A leucine on one of the target's strands stood out in this site: the starting design, an 89-residue minibinder, both paired with its backbone and packed around its side chain. The target was a Rhabditida protein, possibly a single domain, identified as mitochondrial NADPH:adrenodoxin oxidoreductase by orthology to a C. elegans protein. All structures and effects on binding were computed, and none was checked by experiment.

Target sequence: MFELNSERLSLYCNVCLGRDVTYDELCKDYDAVVLAYGARRQKRLQIPNIQSKNVFSGGDFVSWYNAVPNMKAPNLDSNRAVIIGVGNVALDCCRILLSANSDRIIKSDMPTDILEHLSKSRINHVTIIGRRGPL

Starting design: NEEEELSDEEFDEETLEFLKDLFKWLKEELEEAEEEEEESPFAAMLKGNRFPMPLYYSSGRKGTVVFDPKDQTLYLYSENGELILRMSN

Computed backbone of the complex, before any changes:
Amino acid sequence: MFELNSERLSLYCNVCLGRDVTYDELCKDYDAVVLAYGARRQKRLQIPNIQSKNVFSGGDFVSWYNAVPNMKAPNLDSNRAVIIGVGNVALDCCRILLSANSDRIIKSDMPTDILEHLSKSRINHVTIIGRRGPL
Amino acid sequence: NEEEELSDEEFDEETLEFLKDLFKWLKEELEEAEEEEEESPFAAMLKGNRFPMPLYYSSGRKGTVVFDPKDQTLYLYSENGELILRMSN
């Protein structure tokens, strides 16, 4: 038995979306849902109302904290976020969510409104879901 | 010194690639944390303690991914505590 000091990150492997878990179930169980398969794969997911709540593409989340105009801020006033994908964008999103209150982020060149939003984050757990192929 | 497979467990290549990317990211975060003037809570966690991350398979199997900053090594343990995978420099 090994000692566990923190449970801030959980990994799910070989998940078949639509069979093992549905998109609706993820939106019910998590307060922020990040789709991080890259732009080409996200077009094929065809998820309706992707902008209706805290459902963001990983690219949109990256664009938001890089202050691209007219990007919707995610609701970070909750505990659990899930990231669907395992690429560079997924890890970038994971880093920001887990480090939102770090001195590195606070002292960064991010605009003050972005930093203020991140500082109010209550996200304390990130789940990363690695997909198994198409259905 | 990139990885050692100590037991036969079923991985797809995408999952293994993710674990390699995660390992690289955690090493980079540890190096950056050592350069910080004021230590963030995340940096303190990486520098002082093993960093466990529960791993769940769709089959219902469970494991734990552990990053150990002392030897900069990533370990994967089965639900029963058996070492499945070890990645080191």

That leucine was target Leu11, and the binder's second strand ran alongside it. The binder's first helix faced target Val86, Leu91, Cys94, Arg95 and Arg104. Each candidate was compared with the parent sequence, the best design up to that point. Residues below belong to the binder unless marked as the target's.

## Candidate 1

With p.Phe42Tyr and p.Tyr57Phe, predicted affinity was essentially unchanged, and the parent sequence stayed. Tyr42, in the second helix, rested on target Leu98 and Ser99, where phenylalanine had only grazed Ser99. Strand residue 57 packed against target Cys13 with or without its hydroxyl.

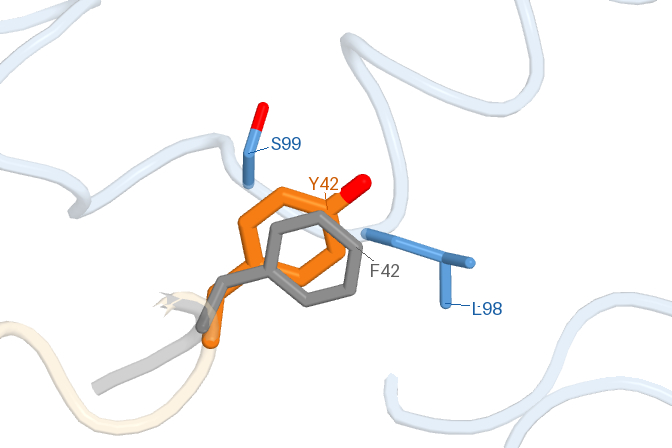
The p.Phe42Tyr substitution near target Leu98 and Ser99, with the old side chain in gray, the new one in orange and target residues in blue. Here and below, any dashes link polar atoms that lie close in one sampled model; a bond that most other predictions lack is treated as absent in the text.

## Candidate 2

The calculation was indifferent to p.Leu55Phe with p.Ser78Asp, and neither was kept. Phe55 covered target Leu11 and Cys13 as leucine had, while position 78 remained without a lasting contact. The binder shifted, and Ser58 lost its hydrogen bonds to the backbone of target Cys13 and Asn14.

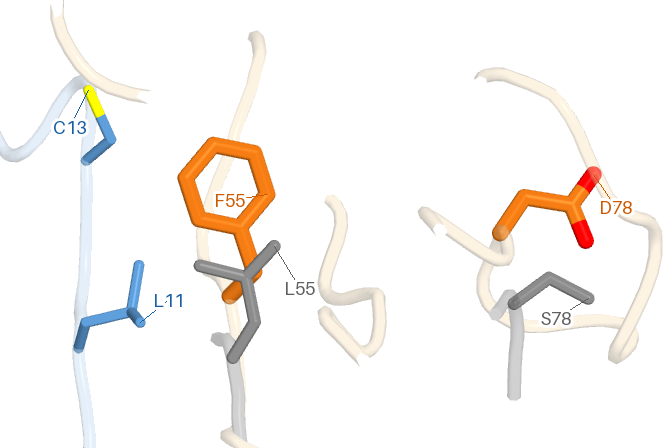
The p.Leu55Phe and p.Ser78Asp substitutions, with target Leu11 and Cys13.

## Candidate 3

The modelled interaction got stronger with p.Glu38Asp and p.Glu39Ser, and both entered the parent sequence. In this loop, Glu38 had formed a salt bridge with target Lys107 but lay near the like-charged target Asp103. The shorter Asp38 instead hydrogen-bonded to the backbone of Asp103, and Ser39 also bonded to that residue, which Glu39 had scarcely reached. Less crowding of negative charge may have helped, though the substitutions were not separated.

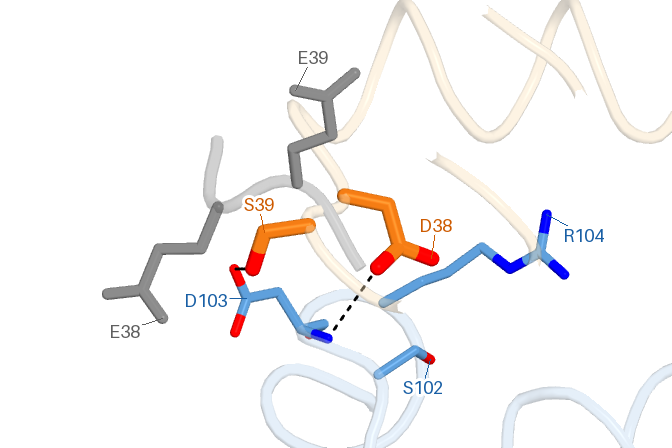
The p.Glu38Asp and p.Glu39Ser substitutions near target Ser102, Asp103 and Arg104, with the old binder overlaid on the new pose.

## Candidate 4

For p.Trp25Phe with p.Met45Glu, predicted affinity was much higher, and both were carried forward. Phe25, in the first helix, held the same contacts as tryptophan, with target Leu91, Cys94 and Arg95. Glu45, in the second helix, kept methionine's packing against target Arg8 and added a salt bridge. Phe51 also settled against that arginine, while Ser39 lost its hydrogen bond. The charge pair was a plausible source of the gain, but the smaller ring could have contributed.

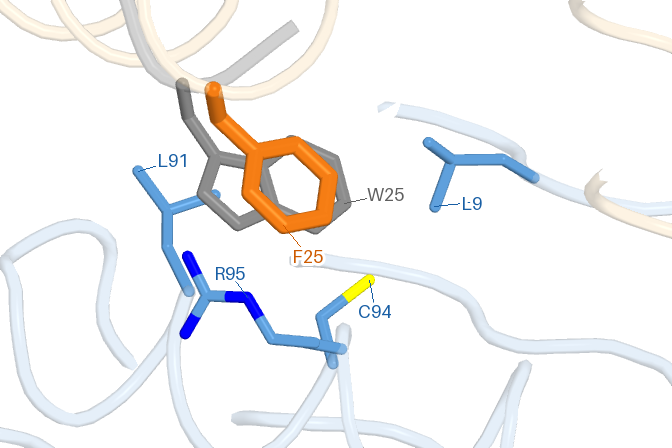
The p.Trp25Phe substitution among target Leu9, Leu91, Cys94 and Arg95.

## Candidate 5

Together, p.Glu45Ser and p.Tyr57Phe were disfavored by the calculation and dropped. Short, neutral Ser45 lost both the packing and the salt bridge with target Arg8. Phe57 still touched target Cys13 but no longer Asn14. Since p.Tyr57Phe had been tolerated in candidate 1, the lost charge pair seemed the likelier cause.

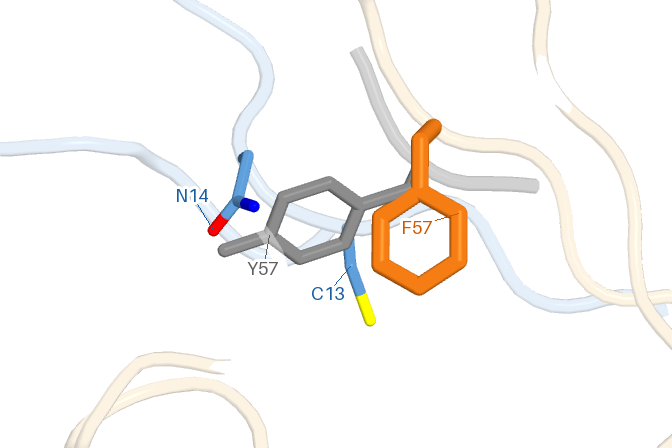
The p.Tyr57Phe substitution beside target Cys13 and Asn14.

## Candidate 6

Combining p.Phe51Tyr with p.Val65Ala weakened the modelled interaction, so the parent sequence stood. Tyr51 traded packing on target Arg8 for a hydrogen bond to its backbone. Ala65, in the third strand, hardly reached target Leu11, which valine had covered. Either loss of packing could have mattered.

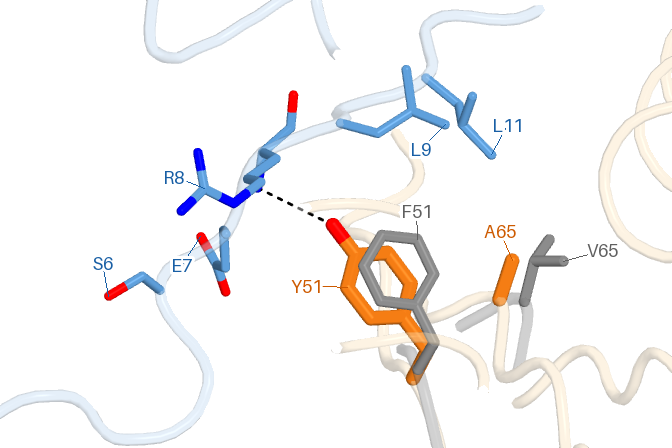
The p.Phe51Tyr and p.Val65Ala substitutions, with target Arg8, Leu9 and Leu11.

## Candidate 7

Predicted affinity was much lower with p.Pro41Asp and p.Pro54Leu, which were discarded. Asp41, in the second helix, gained a salt bridge with target Arg8, but Phe51 lost contact with that arginine. Leu54 kept the backbone pairing with target Leu11 without proline's packing on target Ser10. Removing two prolines may also have loosened the local backbone.

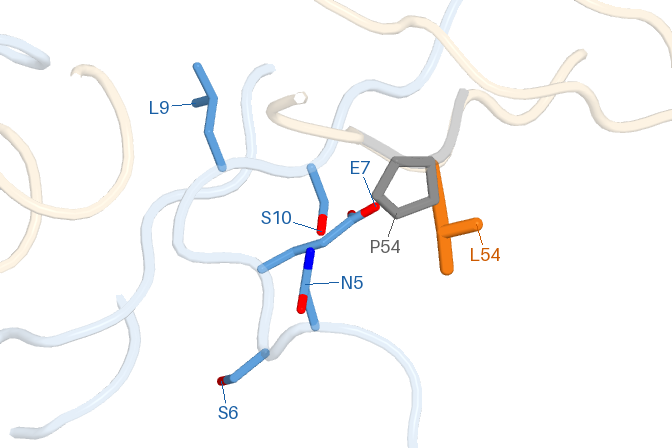
The p.Pro54Leu substitution near target Glu7, Leu9 and Ser10.

## Candidate 8

The calculation disfavored p.Asp12Asn with p.Glu28Asp, and neither was retained. Loop residue Asn12 formed a hydrogen bond with target Asn14, which aspartate had only brushed. In the first helix, the shorter Asp28 lost glutamate's marginal contact with target Arg95. Packing by Glu45 and Phe51 on target Arg8 also disappeared, possibly outweighing the new bond.

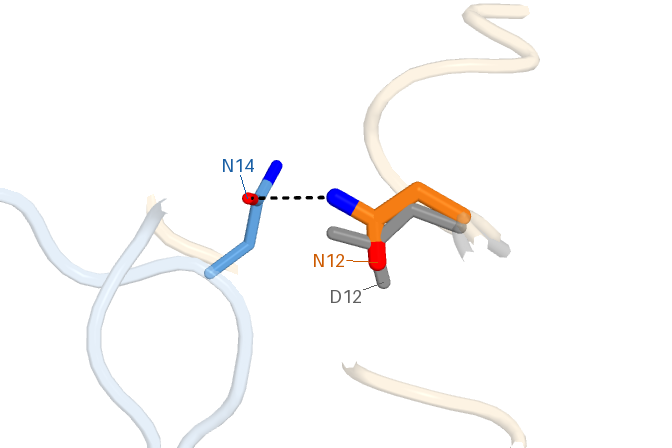
The p.Asp12Asn substitution next to target Asn14.

## Candidate 9

With p.Glu45Ser and p.Tyr56His, the modelled interaction got weaker, and the pair was set aside. His56 preserved tyrosine's backbone bonds to target Leu11 and Cys13 and its packing on target Tyr12. Ser45 again left target Arg8, supporting the inference that an acid belonged here.

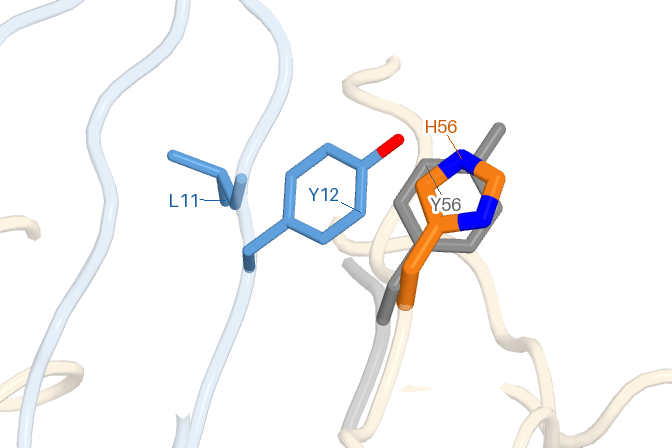
The p.Tyr56His substitution beside target Leu11 and Tyr12.

## Candidate 10

The pair p.Leu22Trp and p.Pro54Ser lowered predicted affinity and was not adopted. Helix residue Leu22 had packed on target Leu11, whereas tryptophan lay against target Leu9, Leu91 and Cys94. Ser54 added hydrogen bonds to target Glu7 and Leu9. However, the binder moved, separating Phe25 from target Cys94 and Glu29 from target Arg95. The bulky ring may have displaced the helix.

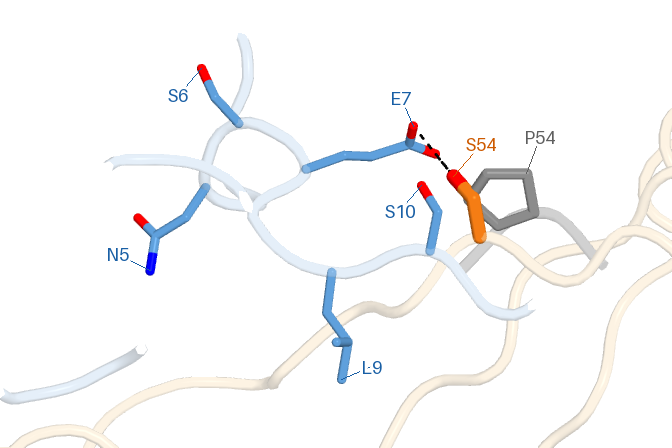
The p.Pro54Ser substitution near target Glu7, Leu9 and Ser10.

## Candidate 11

On its own, p.Met87Ile was favored by the calculation and joined the parent sequence. Neither side chain, in the fifth strand, made a lasting target contact. Elsewhere, Glu28 gained a salt bridge with target Arg95, and Asp38 now bonded to target Asp103 through its own backbone. Beta-branched isoleucine suits strands and may have steadied the fold, but no direct contact explained the gain.

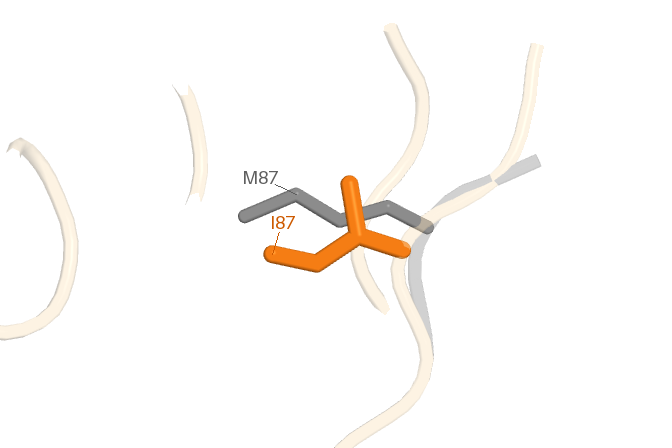
The p.Met87Ile substitution, with no target residue near enough to draw.

## Candidate 12

Predicted affinity was lower for p.Asp21Asn alone, so aspartate stayed. Both side chains, in the first helix, only skimmed target Val86 and Leu91. The distant bond between Asp38 and target Asp103 was lost, but the local contacts offered no explanation.

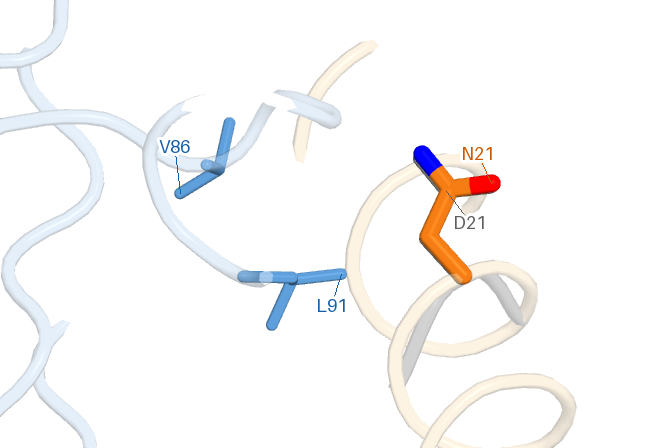
The p.Asp21Asn substitution near target Val86 and Leu91.

## Candidate 13

Introducing p.Pro52Lys and p.Tyr56His made the modelled interaction much weaker, and both were rejected. Pro52 had scarcely met target Leu4, whereas Lys52 paired with the backbone of target Leu4 and Ser6. His56 kept its bond to target Cys13 but lost the one to Leu11, and Glu45 and Phe51 lost their salt bridge and packing with target Arg8. Extended pairing at the strand's end apparently did not make up for these losses.

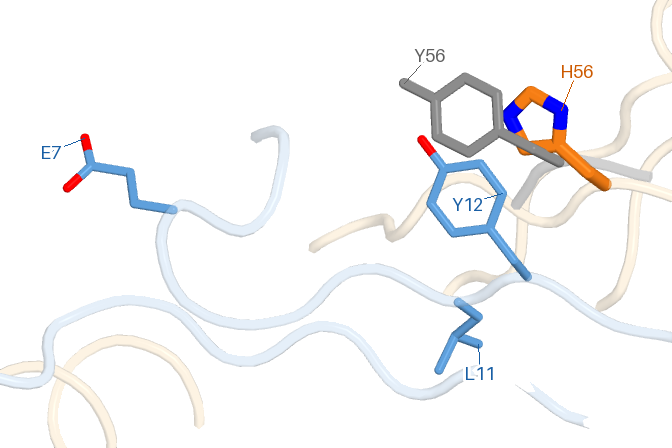
The p.Tyr56His substitution with target Glu7, Leu11 and Tyr12.

## Candidate 14

The calculation strongly disfavored p.Asp12Ser with p.Glu45Lys, leaving the parent sequence in place. Ser12, like aspartate, only grazed target Asn14. Lys45 lay against target Asn5 and Arg8, replacing a salt bridge with neighbouring positive charges, and Phe51 left the arginine. Charge reversal was the probable cause, consistent with both Ser45 candidates.

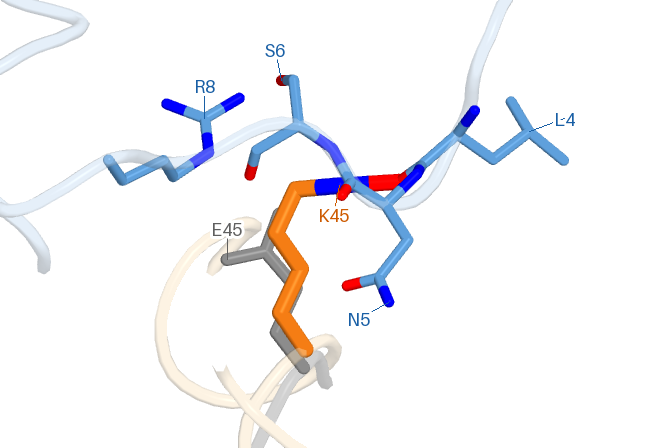
The p.Glu45Lys substitution near target Asn5, Ser6 and Arg8.

## Candidate 15

With p.Asp38Glu and p.Met53Phe, predicted affinity fell sharply, and neither was kept. Glu38 retained the backbone bond and the like-charge proximity to target Asp103 but stopped packing on it. Phe53 added target Ser6 to methionine's contacts with Leu9 and Leu11, while Phe51 lost target Arg8 and Leu9. The rigid ring may have crowded its strand neighbour, although the longer acid could share responsibility.

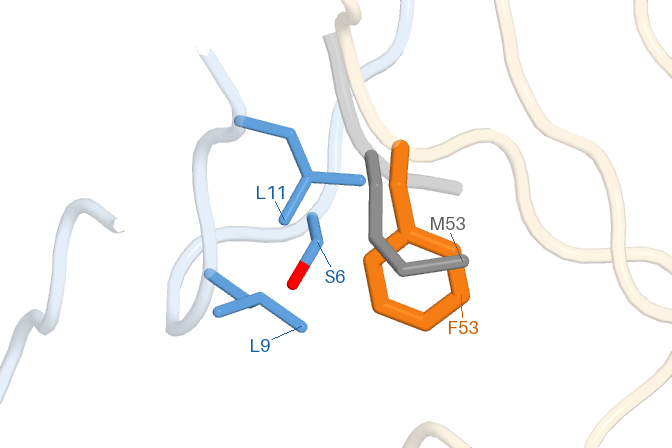
The p.Met53Phe substitution among target Ser6, Leu9 and Leu11.

## Candidate 16

The modelled interaction held about level with p.Asp21Asn and p.Leu22Ile, and the parent sequence was retained. Asn21 now packed on target Val86, and Ile22 kept leucine's contact with target Leu11. Asp12 and Thr15 gained hydrogen bonds to target Asn14, while Phe51 left target Arg8. Given candidate 12, isoleucine may have offset the cost of asparagine.

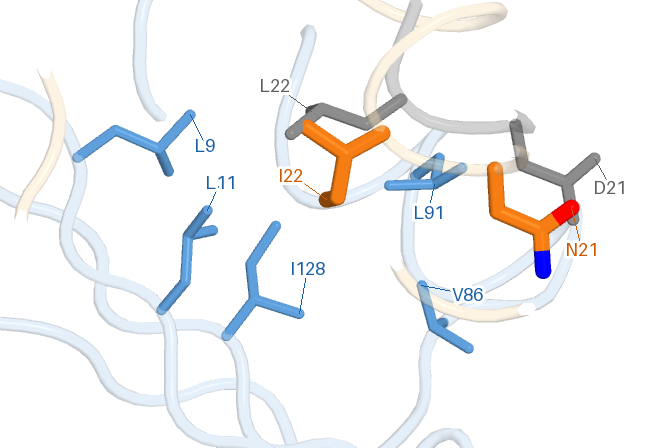
The p.Leu22Ile and p.Asp21Asn substitutions, with target Leu11, Val86 and Leu91.

## Candidate 17

By itself, p.Leu55Phe gave a much lower predicted affinity and was discarded. The ring touched target Leu11 and Cys13, just as leucine had, and Phe51 lost target Arg8. That loss had been tolerated in candidate 16, so the contacts did not account for the size of the drop. Phe55 had appeared in the neutral candidate 2, with p.Ser78Asp and a shifted pose, suggesting that its cost depended on context.

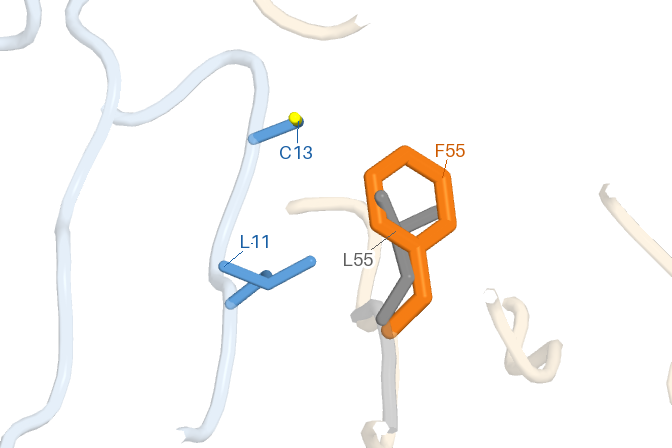
The p.Leu55Phe substitution against target Leu11 and Cys13.

## Candidate 18

The calculation neither favored nor disfavored p.Pro41Gln, and proline remained. Glutamine packed on and hydrogen-bonded to target Arg8, which proline had hardly reached. Meanwhile, Glu28 lost its salt bridge with target Arg95, perhaps cancelling the benefit.

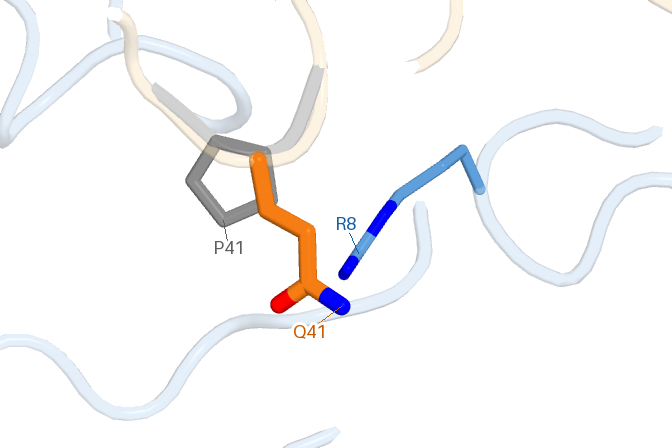
The p.Pro41Gln substitution beside target Arg8.

## Candidate 19

For p.Asp21Gly with p.Glu29Met, the modelled interaction was weaker, and the pair was not taken forward. Gly21 retained only a faint contact with target Leu91. Met29 still packed on target Arg95 but could not form glutamate's salt bridges with target Arg95 and Arg104, although Glu32 picked up both. Glycine may also have destabilized the helix, so the cause remained unresolved.

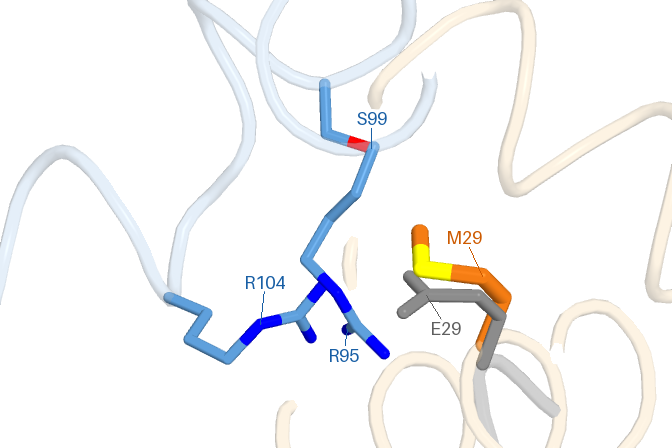
The p.Glu29Met substitution near target Arg95, Ser99 and Arg104.

## What the predictions favored

The best design was candidate 11, carrying p.Trp25Phe, p.Glu38Asp, p.Glu39Ser, p.Met45Glu and p.Met87Ile. Its predicted affinity was much higher than that of the starting design, and its interface was modelled with confidence.

Final design: NEEEELSDEEFDEETLEFLKDLFKFLKEELEEAEEEEDSSPFAAELKGNRFPMPLYYSSGRKGTVVFDPKDQTLYLYSENGELILRISN

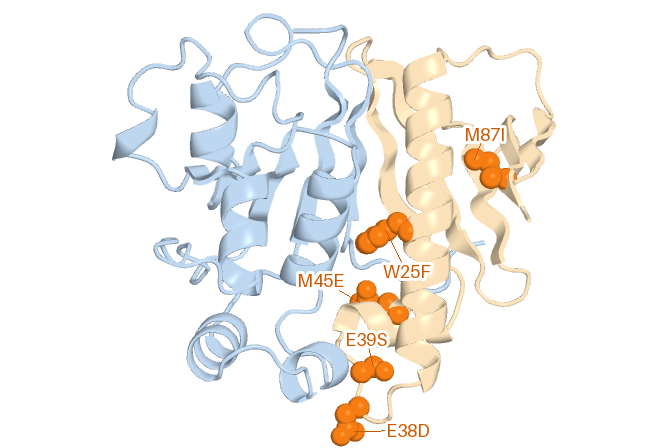
The final complex, with the target in pale blue, the binder in pale orange and side chains differing from the start as orange spheres.

The predictions favored a binder strand paired with target Leu11 and Cys13 through the backbones of Pro54, Tyr56 and Ser58. Hydrophobic side chains at Phe18, Leu22, Met53, Leu55 and Val65 surrounded target Leu11, and Phe25 covered target Leu91 and Cys94. Acids suited the flanking arginines: Glu45 at target Arg8, with Phe51 packed alongside, Glu28 at target Arg95, and Glu29 at both Arg95 and Arg104. Near target Asp103, the shorter Asp38 and neutral Ser39 were preferred as a pair, and isoleucine was favored at position 87, away from the interface.

The calculation argued against serine or lysine at position 45, larger aromatic residues at 22, 53 or 55, replacing Pro52 or Pro54, and trimming Val65 or neutralizing Glu29. Most of that evidence came from paired substitutions, so individual effects remained uncertain. Added hydrogen bonds generally brought no predicted gain when established packing or charge pairs were lost along the way.